Target, YdhG-like domain-containing protein: MNPSERIDQQIAALNDWRGHMMTRLRKLILEADPDITEEWKWETAVWSHQGLVCAVGAFKQTIKMNFFQGAFLEDPQKLFNAGLDAKKTRAIDFREGHTVDESALKDLIRAAVAHNSGGKRG

Starting antibody Fv (VH and VL, each numbered sequentially): VH: QVQLVQSGAEVKKPGSSVKVSCKASGYTFKKYYMHWVRQAPGQGLEWMGIIYISLGTVYYNQRFKGRVTITADESTSTAYMELSSLRSEDTAVYYCARRGDSIPVIAYWGQGTLVTVSS VL: DIVMTQTPLSLSVTPGQPASISCRSSQSLVSRFLGTELHWYLQKPGQSPQLLIYKVSNRASGVPDRFSGSGSGTDFTLKISRVEAEDVGVYYCMQSKLAPLTFGQGTKLEIK

Structure prediction before any mutation:
């Protein structure tokens, strides 16, 4: 079973706002860059572009979006709200009713992609 | 009170399509999601898919991919399931279903819609 | 797909006697973040299914305490301590750990 199918299976089994939020976040990640690929790692949905970009997992009362290199990204809209003391990672914890700034989130994802590319365009 | 009221029984010919409706009341329709489950006569229950209503995104059981279209109309609080290229083995009762209020699994069911496929 | 296997497929019980229904899954139903995603339904004759037990052992609203669920991992049991006439119907286990959601083949309970 390929990674995208495993992600489908996890999301479809979530029978509440978490399935809705994961669906929405997945769409935003894929819209941010057409070369982002889906992976299934650590029983979790993972997205990559020349290295790990982010992961989205469901928890009892939250959806957590982890940015593997988040500590090195500029976050001008202050989207990161979890893992703020970590060496490399940052996270966004979404709770039921949390408003998503889609433009800002896509910009953050693009920054993560650019970081993996070392900022190189050649 | 949560109510899921489905359209009436249908008799269809092989190769045709059927569209079953499920009208929801007693709750905020777009805040929940709708499952479709079928049951052939004398058989068990088979999950068909779920729609995330406000997004319009549907996750289908692969067994039905290509033949089933699940939709919802927020303005009428109605979910739909359309099955095309009908065969005799599609004869079944079709249910819409929703999770409980605080119970995180399917708990509310429509009354069922019998679809009979015969020549 | 996660396969759900029920035993027995048919059960005939004298009123007032206990009944026990087994359900086995082809893989663990434990979700690290969601708990154990095994549920039980009853479909009485001519009716839609109704939820009895969710997440292994939690009774749904209005379900009598003579119904209980237990188990872990891949092996689960529904017990009825004293069967009553109103308990007639088909009992299904169902998993919601991974889509497609899957049901056991059902256990028909009858009164003898």
């Amino acid at each position: 079973m390929n990674p995208s199918e495993r992600i489908d299976q996890q999301i479809a089994a979530l029978n509440d706002w978490r399935g809705h939020m994961m669906t929405r976040l997945r769409k935003l990640i894929l819209e941010a860059d057409p070369d982002i690929t889906e992976e299934w790692k650590w029983e979790t949905a993972v997205w990559s572009h020349q290295g790990l970009v982010c992961a989205v997992g469901a928890f009892k009362q939250t959806i957590k979006m982890n940015f593997f290199q988040g500590a090195f990204l500029e976050d001008p809209q202050k989207l990161f709200n979890a893992g703020l003391d970590a060496k490399k990672t940052r996270a966004i914890d979404f709770r039921e009713g949390h408003t998503v700034d889609e433009s800002a989130l896509k910009d953050l994802i693009r920054a993560a992609v650019a970081h993996n590319s070392g900022g190189k365009r050649g | 009170q949560v109510q899921l009221v489905q359209s009436g029984a249908e008799v269809k010919k092989p190769g045709s399509s059927v569209k079953v409706s499920c009208k929801a009341s007693g709750y905020t329709f777009k805040k929940y999601y709708m499952h479709w489950v079928r049951q052939a006569p004398g058989q068990g229950l088979e999950w068909m898919g779920i729609i995330y209503i406000s997004l319009g995104t549907v996750y289908y059981n692969q067994r039905f991919k290509g033949r089933v279209t699940i939709t919802a109309d927020e303005s009428t609080s109605t979910a739909y399931m359309e099955l095309s290229s009908l065969r005799s083995e599609d004869t079944a009762v079709y249910y819409c279903a929703r999770r409980g209020d605080s119970i995180p699994v399917i708990a509310y069911w429509g009354q069922g819609t019998l679809v009979t496929v015969s020549s | 797909d996660i396969v759900m296997t029920q035993t027995p497929l048919s059960l005939s019980v004298t009123p007032g006697q206990p009944a026990s229904i087994s359900c086995r899954s082809s893989q663990s139903l434990v979700s690290r973040f969601l708990g154990t995603e095994l549920h039980w339904y009853l479909q009485k004759p001519g009716q839609s299914p109704q939820l009895l037990i969710y997440k292994v052992s939690n009774r749904a609203s209005g379900v009598p305490d003579r119904f209980s669920g237990s188990g872990s991992g891949t092996d689960f049991t529904l017990k009825i301590s004293r069967v009553e006439a109103e308990d007639v119907g088909v009992y299904y286990c169902m998993q919601s750990k991974l889509a497609p959601l899957t049901f056991g083949q059902g256990t028909k309970l009858e009164i003898k």

All structures and binding outcomes here are computational predictions, and none has been measured.

Design 1 applies VH p.Arg99Leu + VL p.Phe33Gly to the starting antibody, which serves as the template (the best design so far). Computed binding goes down. In the template, VH Arg99 of CDR-H3 lies against target Asn15 and forms a salt bridge with target Asp16, while VL Phe33 of CDR-L1 rests on target Phe59. Leucine cannot pair with a carboxylate, and glycine has no ring to offer. Either loss could matter, but the mutant has no reliably modelled complex to inspect. The template is kept.

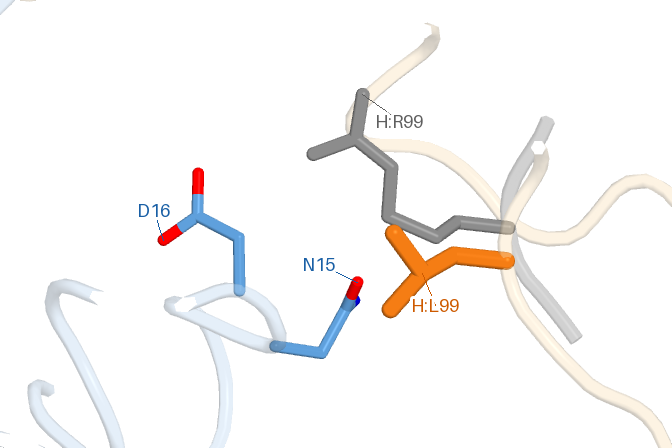
VH p.Arg99Leu beside target Asn15 and Asp16, with the old side chain in gray, the new one in orange and target residues in blue. Only one of the repeated predictions is pictured each time, with dashes for its possible hydrogen bonds; some don't hold up in repeat predictions, and the text doesn't count them.

Design 2, VH p.Tyr52Leu + VH p.Arg99Leu + VH p.Pro104Thr + VL p.Leu34Trp, is far inferior to the template by the score. VH Tyr52 in CDR-H2 normally hydrogen-bonds to the backbone of target Ile11 and fits against target Ile11, Gly19 and His20. VH Pro104 in CDR-H3 grazes target Asn15, and VL Leu34 in CDR-L1 meets target Leu14. The mutations remove both the tyrosine hydroxyl and the arginine charge, a plausible cost. However, the mutant cannot be placed with confidence, and no single change can be blamed.

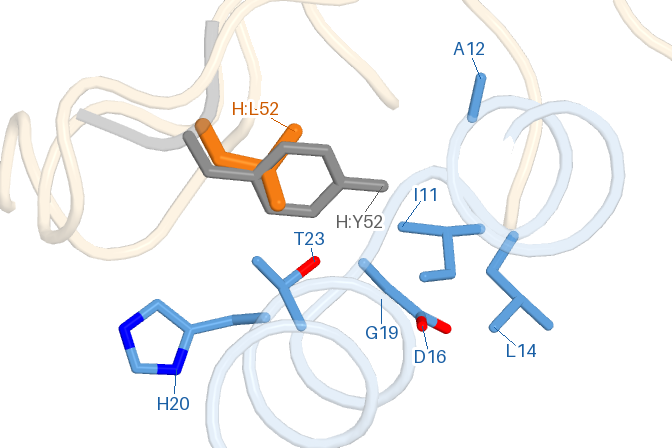
VH p.Tyr52Leu, with target residues including Ile11, Gly19 and His20.

With VH p.Tyr52Arg + VH p.Thr57Ile, design 3 sees computed binding go down sharply. VH Thr57, also in CDR-H2, sits against target Thr23 and hydrogen-bonds to target Lys27. Isoleucine keeps the branched shape but lacks the hydroxyl, while arginine at VH 52 replaces a flat ring with a flexible, charged chain. The new contacts are uncertain, and this pair says little about VH 57 alone.

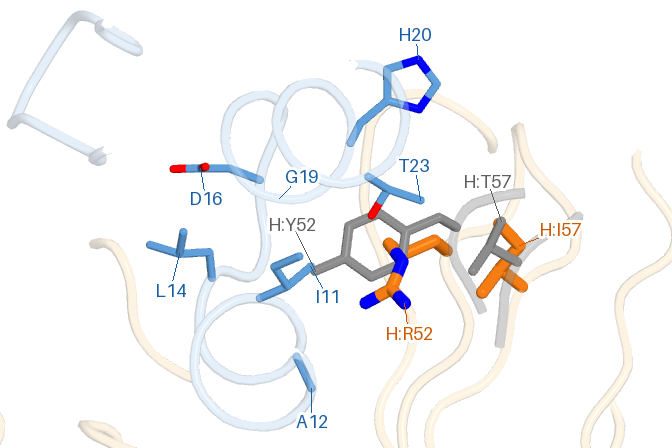
VH p.Tyr52Arg + VH p.Thr57Ile near target Ile11, Gly19, His20 and Thr23.

Design 4 carries VL p.Leu34Gly and is about level with the template by the score. The contact with target Leu14 disappears, and glycine finds no lasting partner. Elsewhere, VH Ile50 loses its contact with target Ala12. These hydrophobic contacts appear to contribute little in this setting, although removing them brings no advantage. The template keeps its leucine.

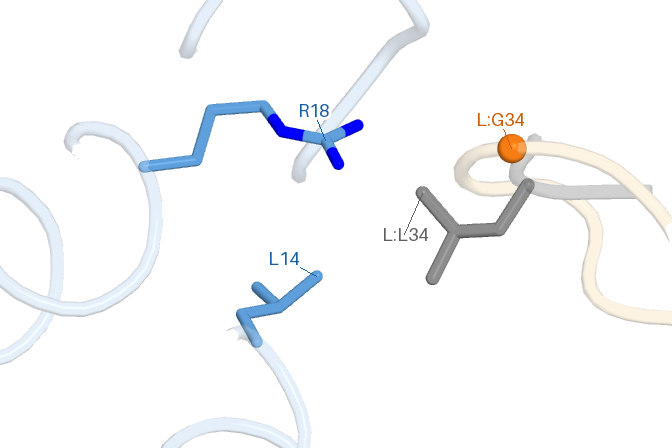
VL p.Leu34Gly beside target Leu14 and Arg18.

Design 5 introduces VL p.Ala99Thr, and computed binding goes down by a wide margin. VL Ala99 in CDR-L3 nestles against target Gln9, and its backbone hydrogen-bonds to both the backbone and the side chain of that residue. Such bonds require a close approach. The branched side chain of threonine may prevent this or distort the loop, though no dependable model of the mutant complex confirms either idea.

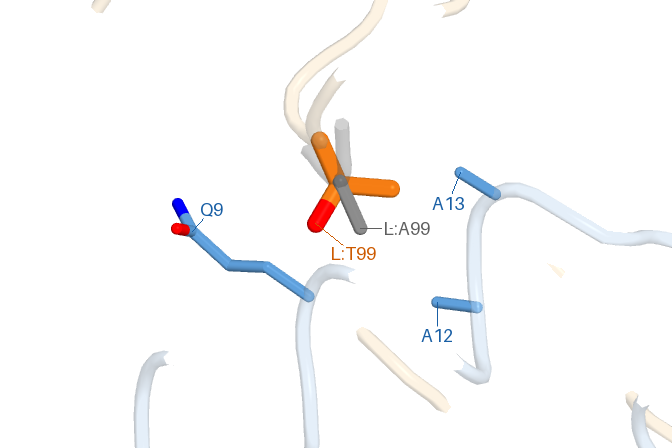
VL p.Ala99Thr with target Gln9, Ala12 and Ala13.

VL p.Leu34Trp + VL p.Leu98Val makes design 6 far inferior by the score. In the template, VL Leu34 contacts target Leu14, and VL Leu98 of CDR-L3 contacts target Gln9. The bulky indole could crowd the first site, and the shorter valine could fall short of the second. The predicted placement is too uncertain to decide, and neither mutation is carried forward.

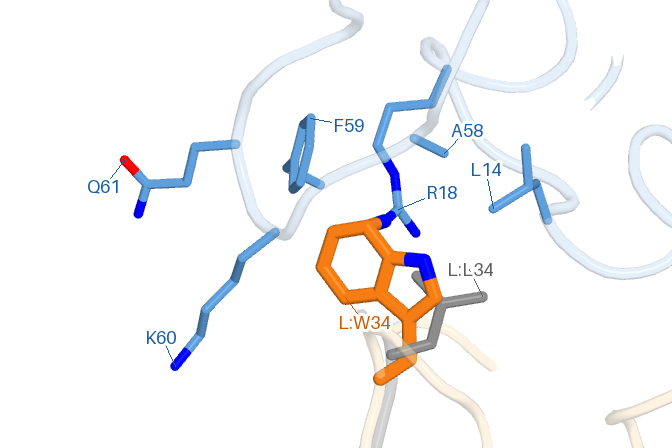
VL p.Leu34Trp among target Leu14, Arg18, Ala58, Phe59, Lys60 and Gln61.

In design 7, VH p.Tyr52Arg stands alone, and computed binding goes down steeply. No trustworthy arrangement of the complex emerges. Arginine can donate hydrogen bonds, but it probably cannot reproduce the fit of the ring against target Ile11, Gly19 and His20. This mutation is sufficient for a large predicted loss without the VH 57 change of design 3.

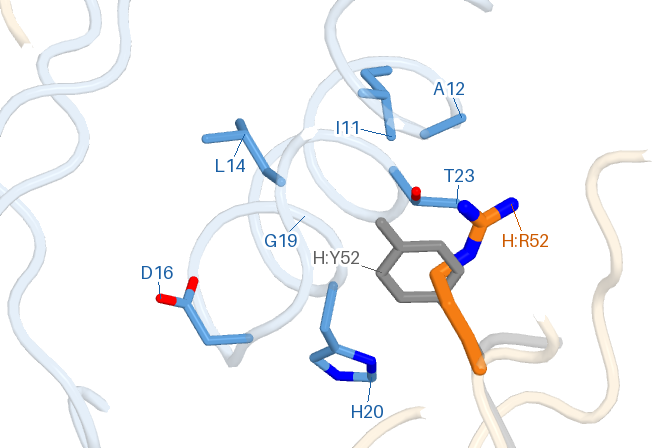
VH p.Tyr52Arg, with target Ile11, Gly19, His20 and their neighbours.

Design 8, VH p.Tyr52Trp, is far inferior to the template by the score. Tryptophan preserves aromatic character, but it is wider and lacks the hydroxyl with which tyrosine can reach the backbone of target Ile11. Its own contacts cannot be assigned reliably. An aromatic ring as such seems insufficient here.

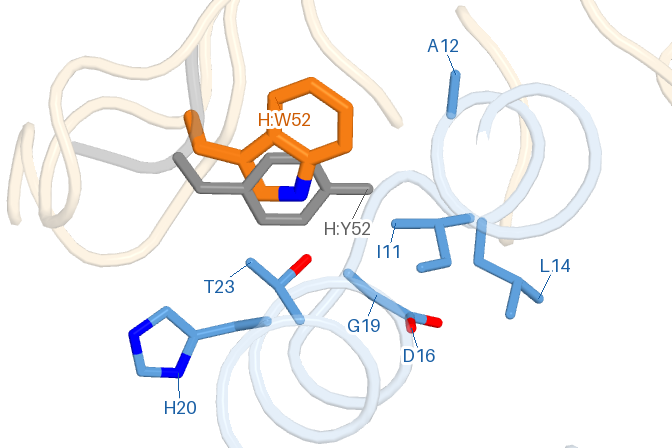
VH p.Tyr52Trp near target Ile11, Gly19 and His20.

For design 9, the mutation is VH p.Tyr52Val, and computed binding goes down greatly. The complex is again poorly defined, but valine is presumably too short to span target Ile11, Gly19 and His20, and its side chain cannot hydrogen-bond. Smaller, larger and charged replacements all fare badly, which suggests that the site needs the shape and hydroxyl of tyrosine together. The starting antibody remains the template.

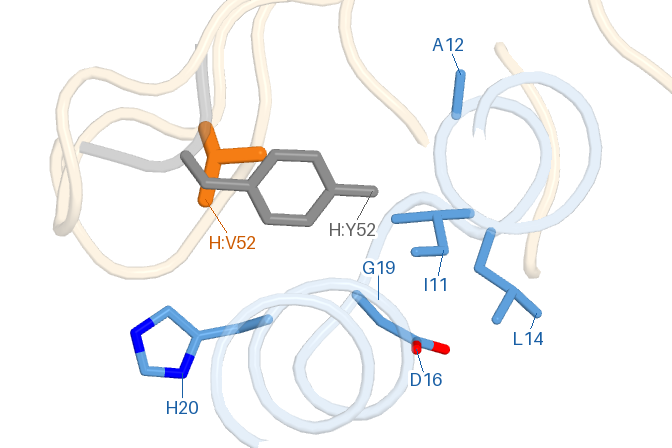
VH p.Tyr52Val beside target residues including Ile11, Gly19 and His20.

Design 10 combines VL p.Leu34Val + VL p.Leu98Phe, and computed binding goes up. Where VL Leu98 reaches only target Gln9, phenylalanine lies against target Arg6, Gln9, Gln10 and Trp40. Its broad ring plausibly covers the nonpolar portions of these side chains. VL Val34 meets target Phe59 and Lys60 in place of Leu14, while VH Tyr33 loses contact with target Asn15. This comparison alone cannot divide the credit, and both mutations enter the new template.

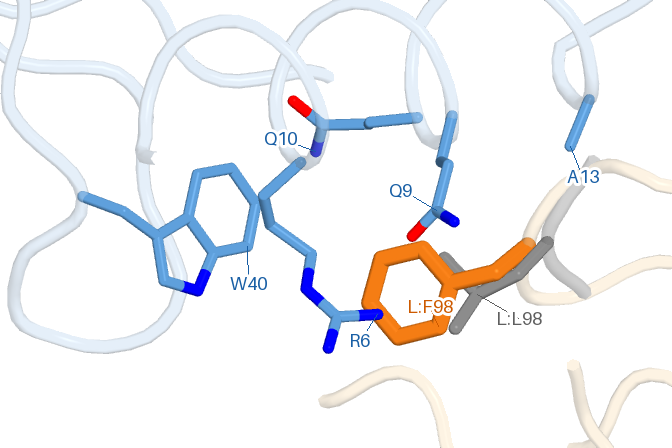
VL p.Leu98Phe with target Arg6, Gln9, Gln10, Ala13 and Trp40.

Design 11 makes the reversion VL p.Phe98Leu and is inferior to this template by the score. The contacts of VL 98 shrink back to target Gln9. Across the interface, VH Leu55 parts from target Arg24, and VH Arg99 loses its packing and salt bridge with target Asp16, although VH Tyr33 regains target Asn15. Because VL Val34 is unchanged, the result isolates a predicted advantage for phenylalanine in this background, perhaps through its wider coverage. VL Phe98 stays.

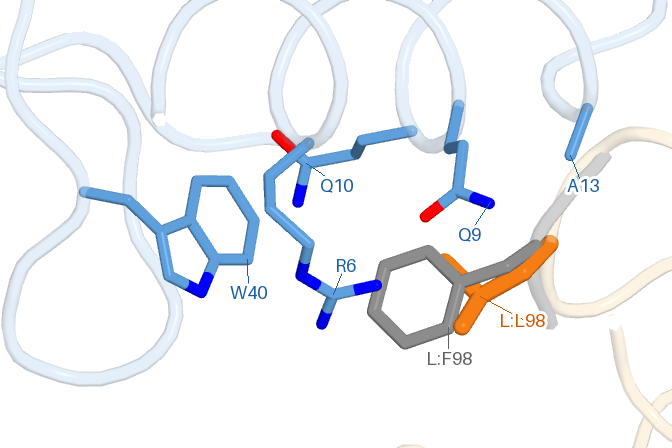
VL p.Phe98Leu beside target Arg6, Gln9, Gln10, Ala13 and Trp40.

With VL p.Lys97Trp in design 12, computed binding goes down. The CDR-L3 lysine only brushes target Ala13, and tryptophan makes similarly marginal contact with target Ala13 and Glu43. VH Tyr33 gains packing on target Asn15 and a hydrogen bond to the backbone of target Trp17, whereas VL Val34 loses target Lys60. These mixed changes do not clearly explain the decline, and the lysine is retained.

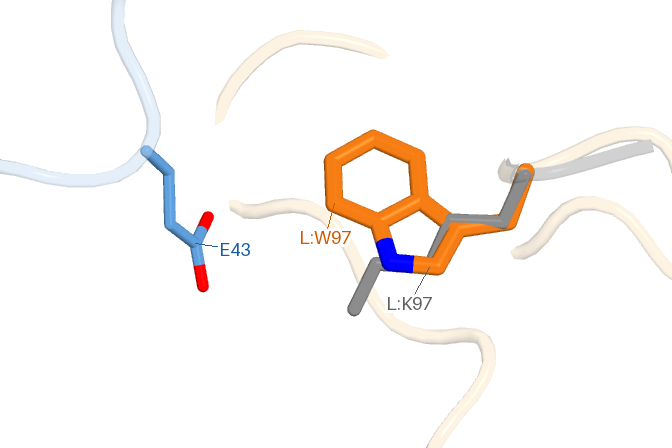
VL p.Lys97Trp near target Glu43.

Design 13, VH p.Pro104Asn, is superior by the score. Proline scarcely reaches target Asn15. Asparagine hydrogen-bonds to the backbone of target Leu14, bonds through its own backbone to target Asn15, and packs against Asn15 and Asp16 in that target loop. A small amide suits such a polar surface, and replacing proline also frees a backbone NH. VH Arg99 loses its packing and salt bridge with target Asp16, so that ion pair appears dispensable here. This design becomes the template.

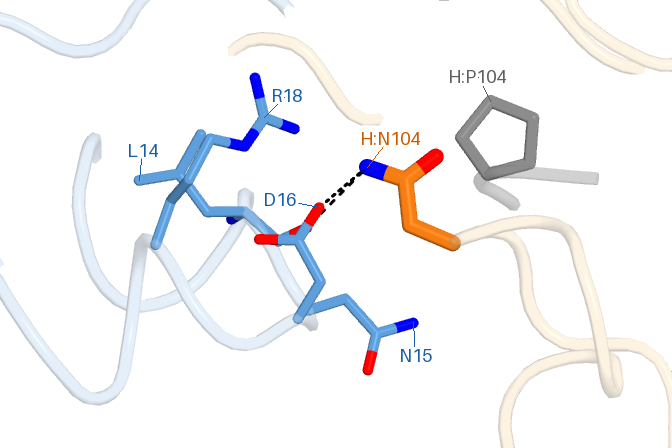
VH p.Pro104Asn with target Leu14, Asn15, Asp16 and Arg18.

Design 14 carries VH p.Tyr33Gln + VL p.Val34Leu + VL p.Ala60Phe + VL p.Phe98Leu, and computed binding goes up substantially. In CDR-H1, VH Tyr33 lies against target Asn15, Asp16 and His20, whereas glutamine concentrates on target Asp16, touching it and hydrogen-bonding to its backbone. VL Leu34 adds target Ala58 to the Phe59 contact made by valine. VL 60 in CDR-L2 has no persistent target contact as either residue, and VL Leu98 gives up target Arg6, Gln10 and Trp40, keeping Gln9.

Elsewhere, VH Ile50 now reaches target Asn15, and VH Arg99 bonds to the backbone of that residue and rests against target Asp16. A closer fit around this loop may underlie the gain, but no individual mutation can be credited. The VL 98 reversion is unfavorable on its own in design 11, so its cost may be outweighed or absent here. All four mutations are carried forward.

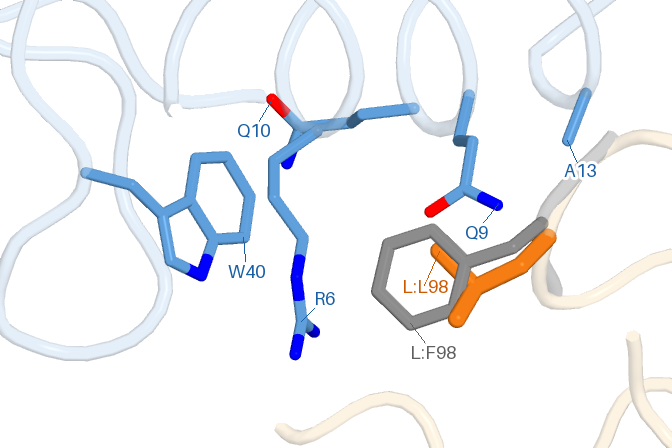
VL p.Phe98Leu, shown with target Arg6, Gln9, Gln10, Ala13 and Trp40.

Design 14 is the best overall and is far superior to the starting antibody by the score, with a confidently predicted interface. Because VL 34 and VL 98 have returned to leucine, its net change is VH p.Tyr33Gln + VH p.Pro104Asn + VL p.Ala60Phe.

Final sequence: VH: QVQLVQSGAEVKKPGSSVKVSCKASGYTFKKYQMHWVRQAPGQGLEWMGIIYISLGTVYYNQRFKGRVTITADESTSTAYMELSSLRSEDTAVYYCARRGDSINVIAYWGQGTLVTVSS VL: DIVMTQTPLSLSVTPGQPASISCRSSQSLVSRFLGTELHWYLQKPGQSPQLLIYKVSNRFSGVPDRFSGSGSGTDFTLKISRVEAEDVGVYYCMQSKLAPLTFGQGTKLEIK

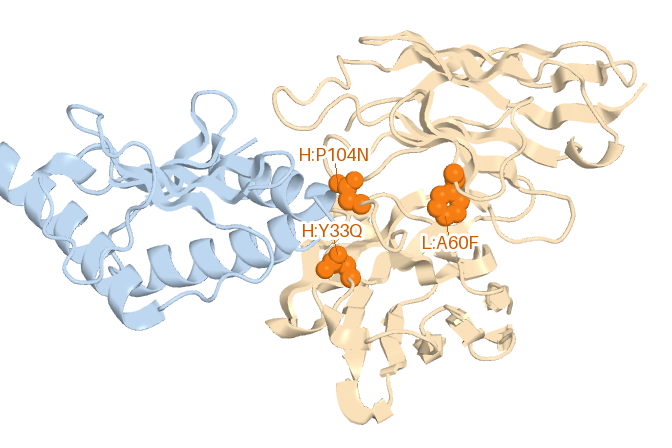
The whole final complex, with the target in pale blue, the antibody in pale orange and side chains that differ from the start as orange spheres.

The predictions favor a binder that surrounds target Leu14, Asn15 and Asp16 with hydrogen-bonding groups, many directed at the backbone. Asparagine at VH 104 has the most direct support, and VH Gln33, His35 and Arg99 complete the modelled network. Against the neighbouring target helices, the predictions favor tyrosine at VH 52 for target Ile11, Gly19 and His20, and a small alanine at VL 99 for target Gln9. The hydroxyl-bearing VH Ser54, Thr57 and Tyr59 add bonds to target His20, Lys27 and Thr23, respectively, although none is tested alone.

Hydrophobic side chains at VL 33 and VL 34 cover target Phe59, with leucine or valine acceptable at VL 34. Phenylalanine is preferred at VL 98 in the one direct comparison, yet leucine serves in the best design. The predictions argue against replacing VH Tyr52, placing threonine at VL 99 or placing tryptophan at VL 97. Leucine at VH 99 and tryptophan at VL 34 also warrant caution, though they appear only alongside other mutations.